Designing a minibinder against a TPM domain-containing protein

How can a small protein hold on to a surface where oily side chains lie among charged ones? Covering hydrophobic groups is usually favorable, but covering a charge is costly unless it gains a partner. A largely helical site on our target, a TPM domain-containing protein from Bacteria candidate phyla, poses this problem. All structures and changes in binding described here are predictions, not measurements.

The target sequence, possibly one domain of the full protein, is MKFSGLLLKESLKDESVLDSVKITKTEIWNNVKNAVENQPKNWTAIFFEFEGTEDEADIKAEIMSRALRGLWYLNFSGNEKIYVVFPDNKFYKYQKGDKEKRQEAIDYGLTIGIPQDQLDWGE

The starting binder, a minibinder of 91 residues, is SSLAEAFFRVIRANPEVGLESFKLMTPELREELFEQLARLMEEGAYSDEEWQEFLRAMERVAEEKGDEDLAEFARRARERFMEVKMRRLAQ

In silico complex, binder last:
Amino acid sequence: MKFSGLLLKESLKDESVLDSVKITKTEIWNNVKNAVENQPKNWTAIFFEFEGTEDEADIKAEIMSRALRGLWYLNFSGNEKIYVVFPDNKFYKYQKGDKEKRQEAIDYGLTIGIPQDQLDWGE
Amino acid sequence: SSLAEAFFRVIRANPEVGLESFKLMTPELREELFEQLARLMEEGAYSDEEWQEFLRAMERVAEEKGDEDLAEFARRARERFMEVKMRRLAQ
Repeated sequence: MKFSGLLLKESLKDESVLDSVKITKTEIWNNVKNAVENQPKNWTAIFFEFEGTEDEADIKAEIMSRALRGLWYLNFSGNEKIYVVFPDNKFYKYQKGDKEKRQEAIDYGLTIGIPQDQLDWGE
Repeated sequence: SSLAEAFFRVIRANPEVGLESFKLMTPELREELFEQLARLMEEGAYSDEEWQEFLRAMERVAEEKGDEDLAEFARRARERFMEVKMRRLAQ
């Protein structure tokens, strides 16, 4: 199964996690208006892919969670499931279209200080 | 499912993929993985045969690939498995 995702290079305290994915596109986002005091104004968006089972994706989410700086998140999705990965051993895995679980992930992101307008991952 | 449950299944299904995942883990995450596996052993989450299959798979791929960190992890896991098993037999 192929998983596709998005992360910000600036969000990683351990970039070695990128060795386990295929980077498909890199974009520089300049003058990000919703960046907060602890975030830079220019972000490097990394679009990535990897192949694996759901169990392997669960492991990768755990690894990626430990590689994130605070106030950041990343996401990736497979055929049916969305992964939203937060720092410090936290991620949500839910069925595409599950509005309740999406809101739970948003609420969690808000509690750790991520601005609501950054909690806008695609499905 | 927990990190340990996913790792248990991945190692048994494809030990080389399990080793690749293990290599990406920090030492701190590897210790968390170990504690979760130990908890599953204490809870009796899997049969003795399933545990032996898991342990042998780690031991074999660690030897085949020369990965000393997984070899030591497997040795610790087997020690803990035998300790849990012996405690149950004593009851």

Each step mutates the parent sequence, meaning the best design so far. At the outset, the binder has no reliably modelled position on the target.

What does V10A do in the binder's first helix, where the valine as yet has no contacts we can trust? The design ranks worse. Its placement remains uncertain, so contacts cannot explain the loss, and V10 stays.

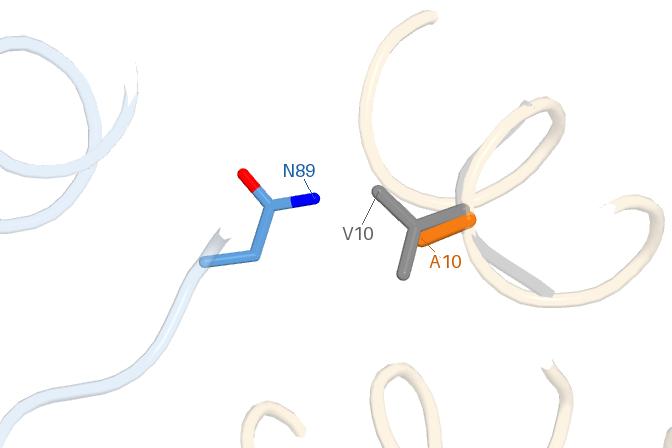
V10A near target N89, with the old binder laid onto the new pose and, as in all close-ups, the old side chain gray, the new one orange and target residues blue. In every panel, a dashed line is a polar contact in that particular model; some don't hold up in repeat predictions, and the text doesn't count them.

What happens with V17K, which replaces an equally unplaced valine in the second helix? The modelled interface improves greatly. The binder now adopts a well-defined pose, with K17 against target E56. A long, positively charged side chain plausibly suits this acidic spot better than a short hydrophobic one. V17K enters the parent sequence.

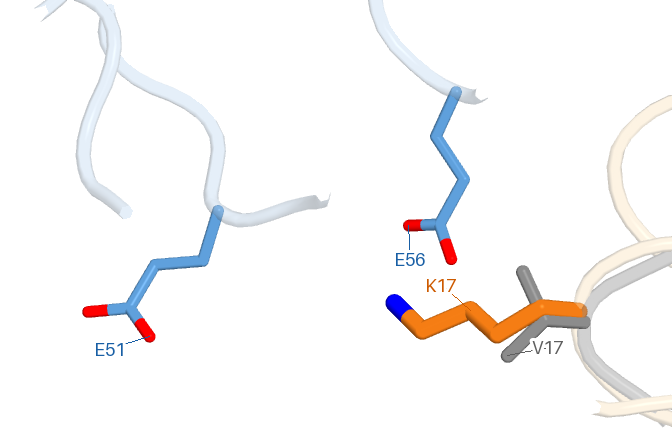
V17K with target E51 and E56.

How does K17G fare, removing the side chain that lies against target E56? It ranks far worse, and the pose becomes uncertain again. Glycine offers the glutamate no partner and also tends to destabilize helices, so either effect could contribute.

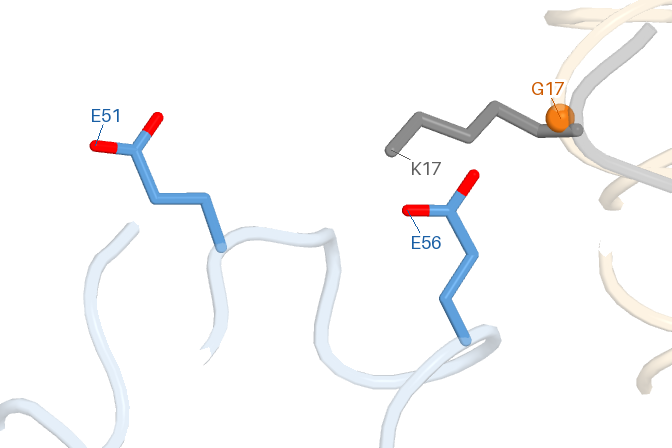
K17G with target E51 and E56.

What follows when R9N and L29Y are made together? In the first helix, binder R9 forms a salt bridge with target D55, while in the third, L29 rests against target I63 and R66. The pair is predicted to be strongly deleterious, leaving no dependable pose. Asparagine cannot make the salt bridge, and tyrosine may be too bulky, but the blame cannot be assigned to either alone.

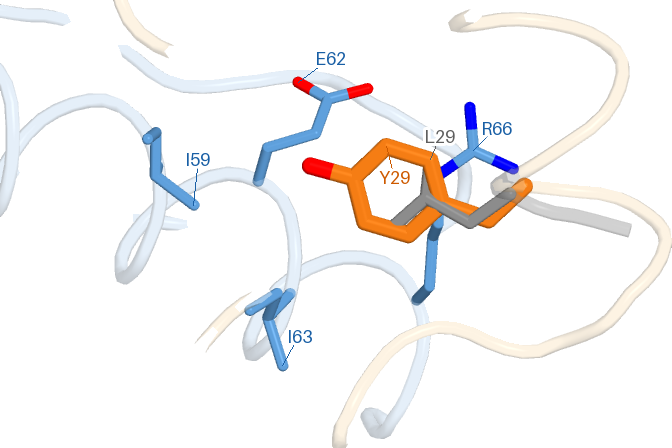
L29Y with target I59, E62, I63 and R66.

What is the effect of S21K, at a second-helix serine that touches target I59? The modelled interface deteriorates sharply, and the binder no longer settles in one place. A likely reason is that lysine brings a charge to a hydrophobic surface, with the target's own positive K60 nearby.

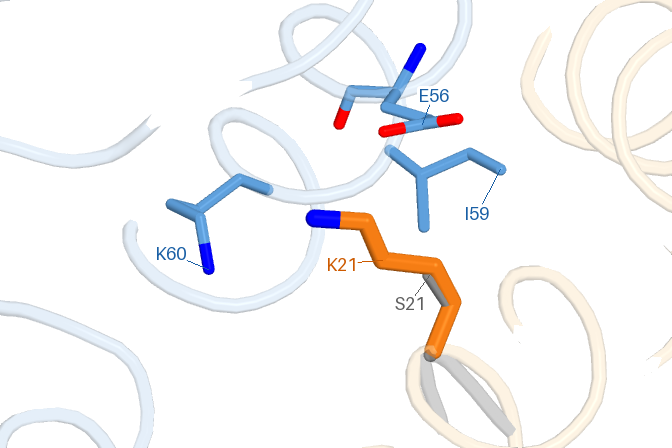
S21K with target E56, I59 and K60, the variant laid onto the earlier design's pose.

What comes of L24A, which shortens a second-helix leucine in contact with target S20 and I63? The mutation is predicted to be roughly neutral. Alanine only grazes I63, which suggests that the leucine's bulk contributes little here. With no clear gain, the parent sequence keeps L24.

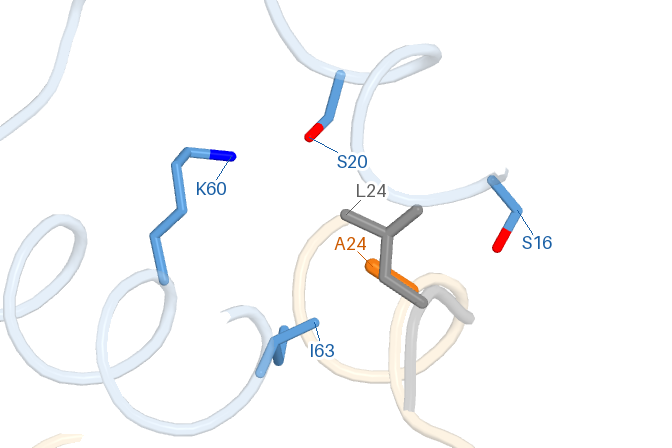
L24A with target S16, S20, K60 and I63.

And what of L24V, at that same leucine beside target S20 and I63? This design ranks worse. Valine still meets I63 and loses S20, but alanine gives up more without penalty, so contacts do not explain the result. Valine branches at its beta carbon, close to the backbone, and may suit the helix less well.

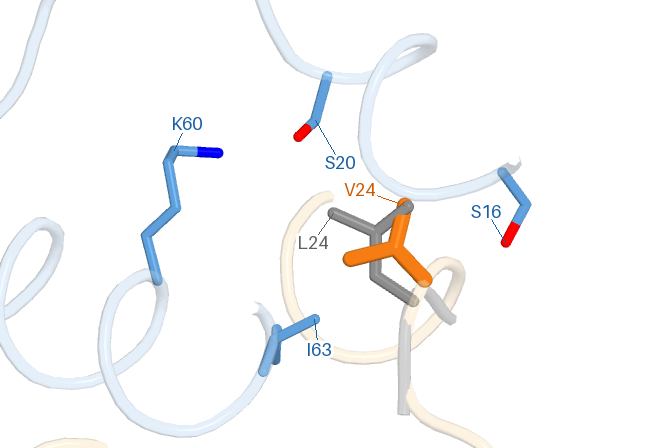
L24V with target S16, S20, K60 and I63.

How does the design respond to S21L, again replacing the serine next to target I59? The modelled interface improves markedly. Leucine lies against both I59 and E56 of the target, probably burying hydrophobic surface that serine leaves uncovered, without the charge that lysine brings. A salt bridge between binder E32 and target R66 disappears, yet S21L wins a place in the parent sequence alongside V17K.

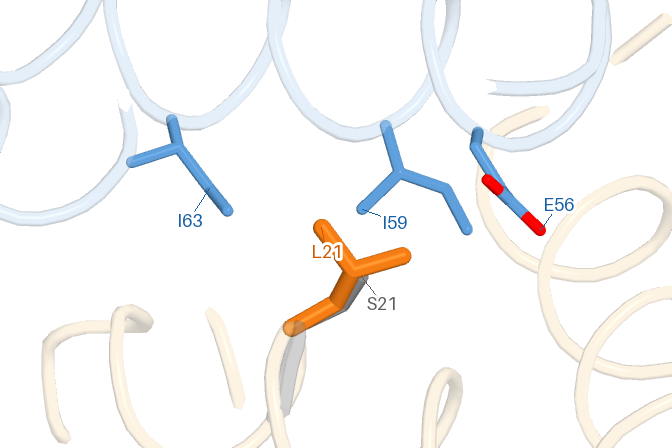
S21L with target E56, I59 and I63.

What does L29D bring to the position that touches target I63 and R66? It ranks far worse. Aspartate forms a salt bridge with R66 but loses I63. The new charge pair apparently cannot repay the lost hydrophobic contact and the cost of drawing a carboxylate out of water.

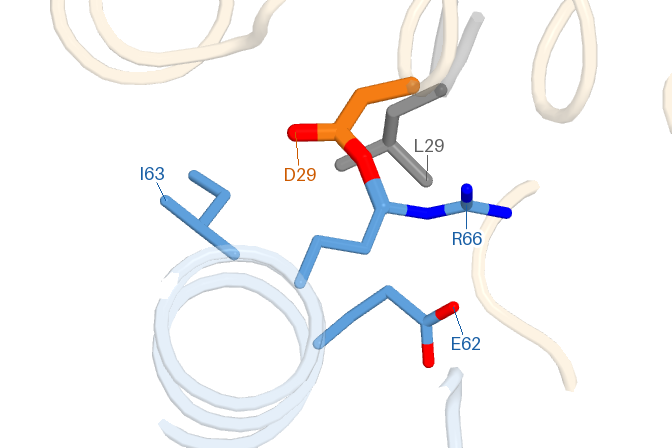
L29D with target E62, I63 and R66.

Does K17R change anything, given that the lysine now both touches target E56 and forms a salt bridge with it? The ranking is essentially unchanged. Arginine makes the same interactions, and binder E32 regains its bridge to target R66. Either long, positive side chain seems to serve, and K17 is retained.

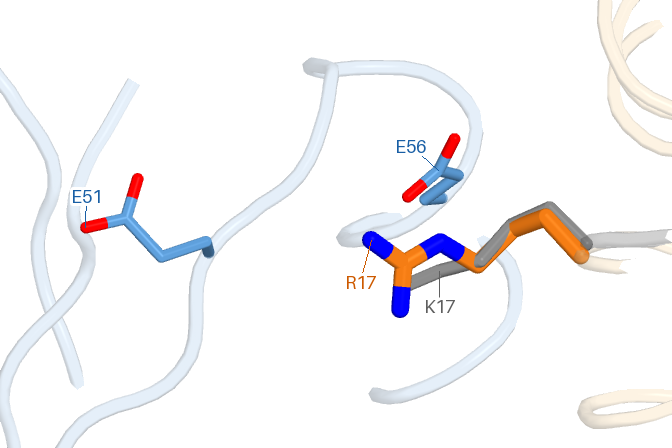
K17R with target E51 and E56.

What about F7M, where a first-helix phenylalanine leans on target I59? The modelled interface is about as good as before. Methionine keeps the contact, suggesting that a hydrophobic side chain can do the job without an aromatic ring. F7 remains.

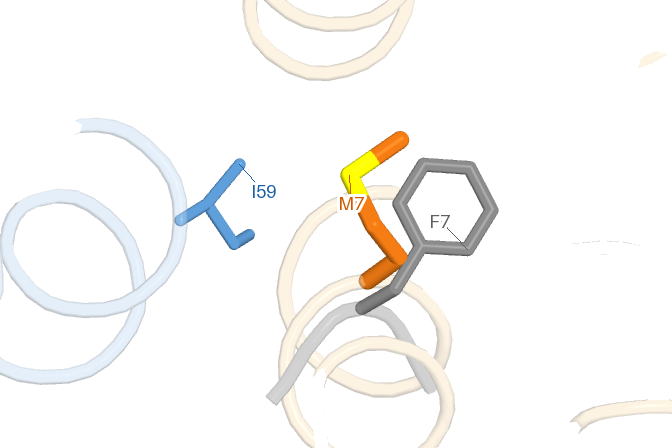
F7M with target I59.

What happens when R60E and L89E are combined, in the binder's fourth and fifth helices, where neither original residue touches the target consistently? The pair is predicted to be beneficial. Neither glutamate makes a lasting contact, so the interface offers no direct explanation. A change in the binder's overall charge or folding may be involved, and neither mutation can be credited alone. Both join the parent sequence.

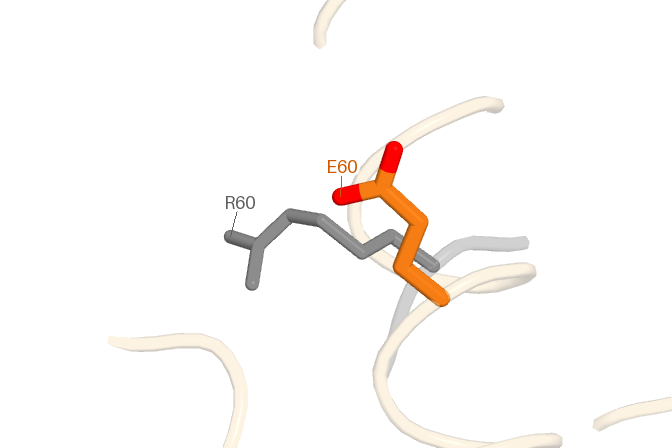
R60E, with no target residue close enough to be drawn.

How does L21I compare with a leucine that by now reaches target E56, I59 and I63? It ranks far worse. Isoleucine keeps E56 and I59 but misses I63. The two side chains are isomers, so shape is the likely cause: branching nearer the backbone may limit reach and fit the helix less comfortably.

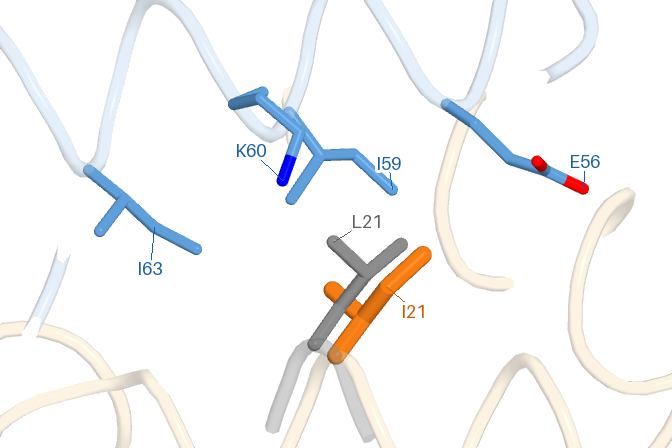
L21I with target E56, I59, K60 and I63.

What does L21R do to the same contacts with target E56, I59 and I63? It is predicted to be highly deleterious, and no reliable pose survives. Although arginine could in principle pair with E56, the result echoes that of lysine and suggests that a positive charge fits badly beside these isoleucines.

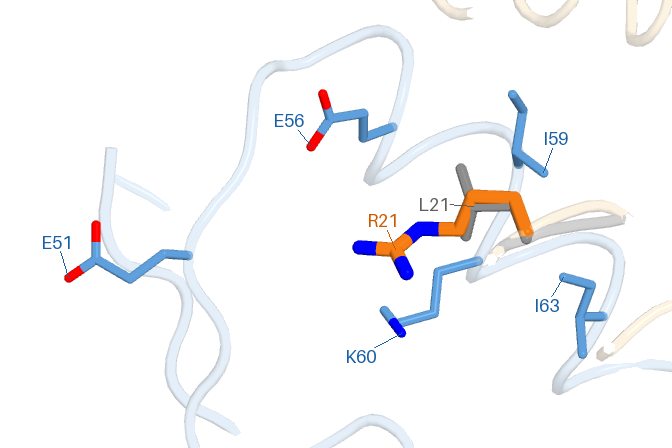
L21R with target E51, E56, I59, K60 and I63, the variant laid onto the earlier design's pose.

What is the result of A38E, at a third-helix alanine with no persistent target contact? The design ranks about level with the parent sequence and is not adopted. The glutamate also stays clear of the target. The bridge from binder E32 to target R66 reappears, again without a clear benefit.

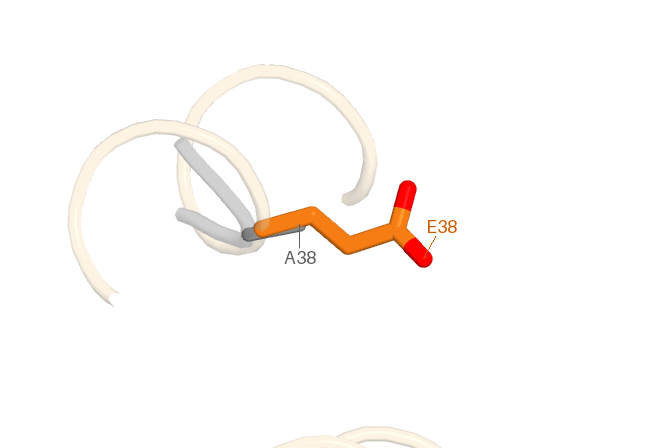
A38E, with no target residue close enough to be drawn.

How do L3R and L24I fare together? Binder L3, in the first helix, touches target I59 and E62, while L24 touches S20 and I63. The modelled interface deteriorates severely. Binder I24 keeps the leucine's contacts, whereas R3 gains a salt bridge to E62, loses I59 and approaches the like-charged target R66. Elsewhere, binder V10 loses I59, and binder E32 bridges to R66 while coming close to the like-charged E62. Uncovering I59 is a plausible cause, but I24 is beta-branched like the unfavorable valine, so either mutation may contribute.

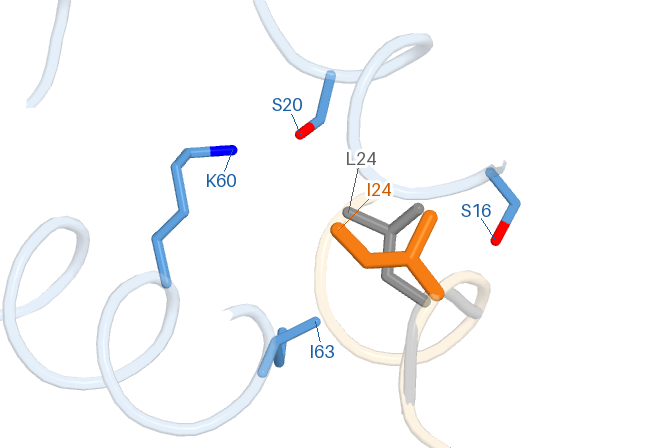
L24I with target S16, S20, K60 and I63.

What does the uncharged, polar substitution L29N do where leucine meets target I63 and R66? It ranks worse, though by less than aspartate does. Asparagine keeps R66 and loses I63. Both replacements thus point to the value of hydrophobic contact with I63, and aspartate's charge may add a further penalty.

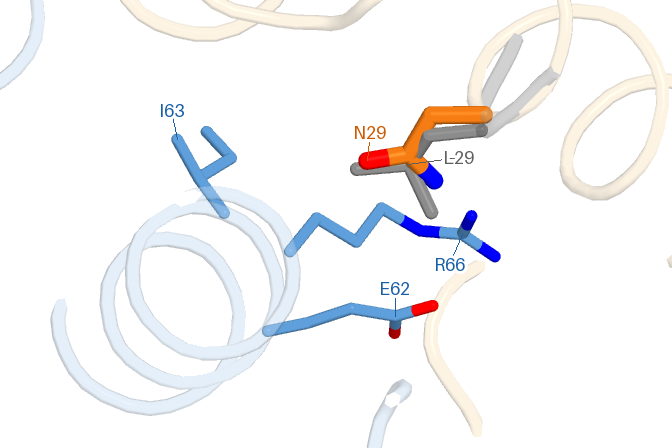
L29N with target E62, I63 and R66.

The best design carries V17K, S21L, R60E and L89E. It ranks far better than the start and has a confidently predicted interface. Its sequence is SSLAEAFFRVIRANPEKGLELFKLMTPELREELFEQLARLMEEGAYSDEEWQEFLRAMEEVAEEKGDEDLAEFARRARERFMEVKMRREAQ

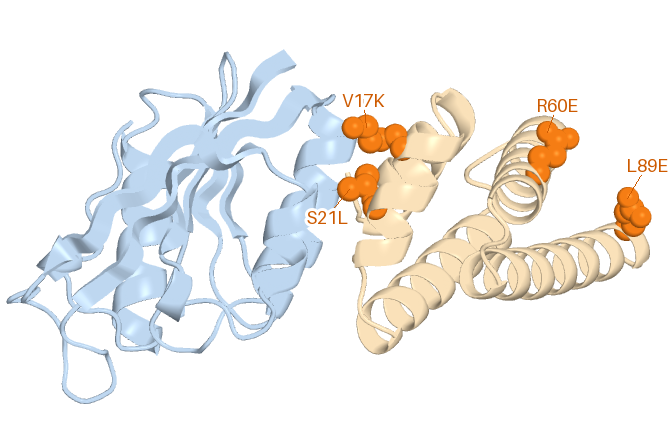
The whole final complex, with the target pale blue, the binder pale orange and side chains that differ from the start as orange spheres.

What, then, does this target want? The predictions favor hydrophobic cover for target I59 and I63. Binder L3, A6, F7, V10 and L21 gather around I59, while L21, L24, M25 and L29 meet I63. Leucine is the best residue tried at binder positions 21 and 29, whereas position 7 accepts methionine and position 24 accepts alanine. Beside this core, the predictions favor lysine or arginine at position 17, facing target E56. Binder R9 pairs with target D55, though its contribution is never tested alone, and the distant glutamates at binder positions 60 and 89 are favored as a pair.

The predictions argue against glycine at binder position 17, a positive charge or isoleucine at 21, valine at 24, and aspartate or asparagine at 29. Above all, they favor keeping the target's isoleucines covered over trading that cover for a new salt bridge.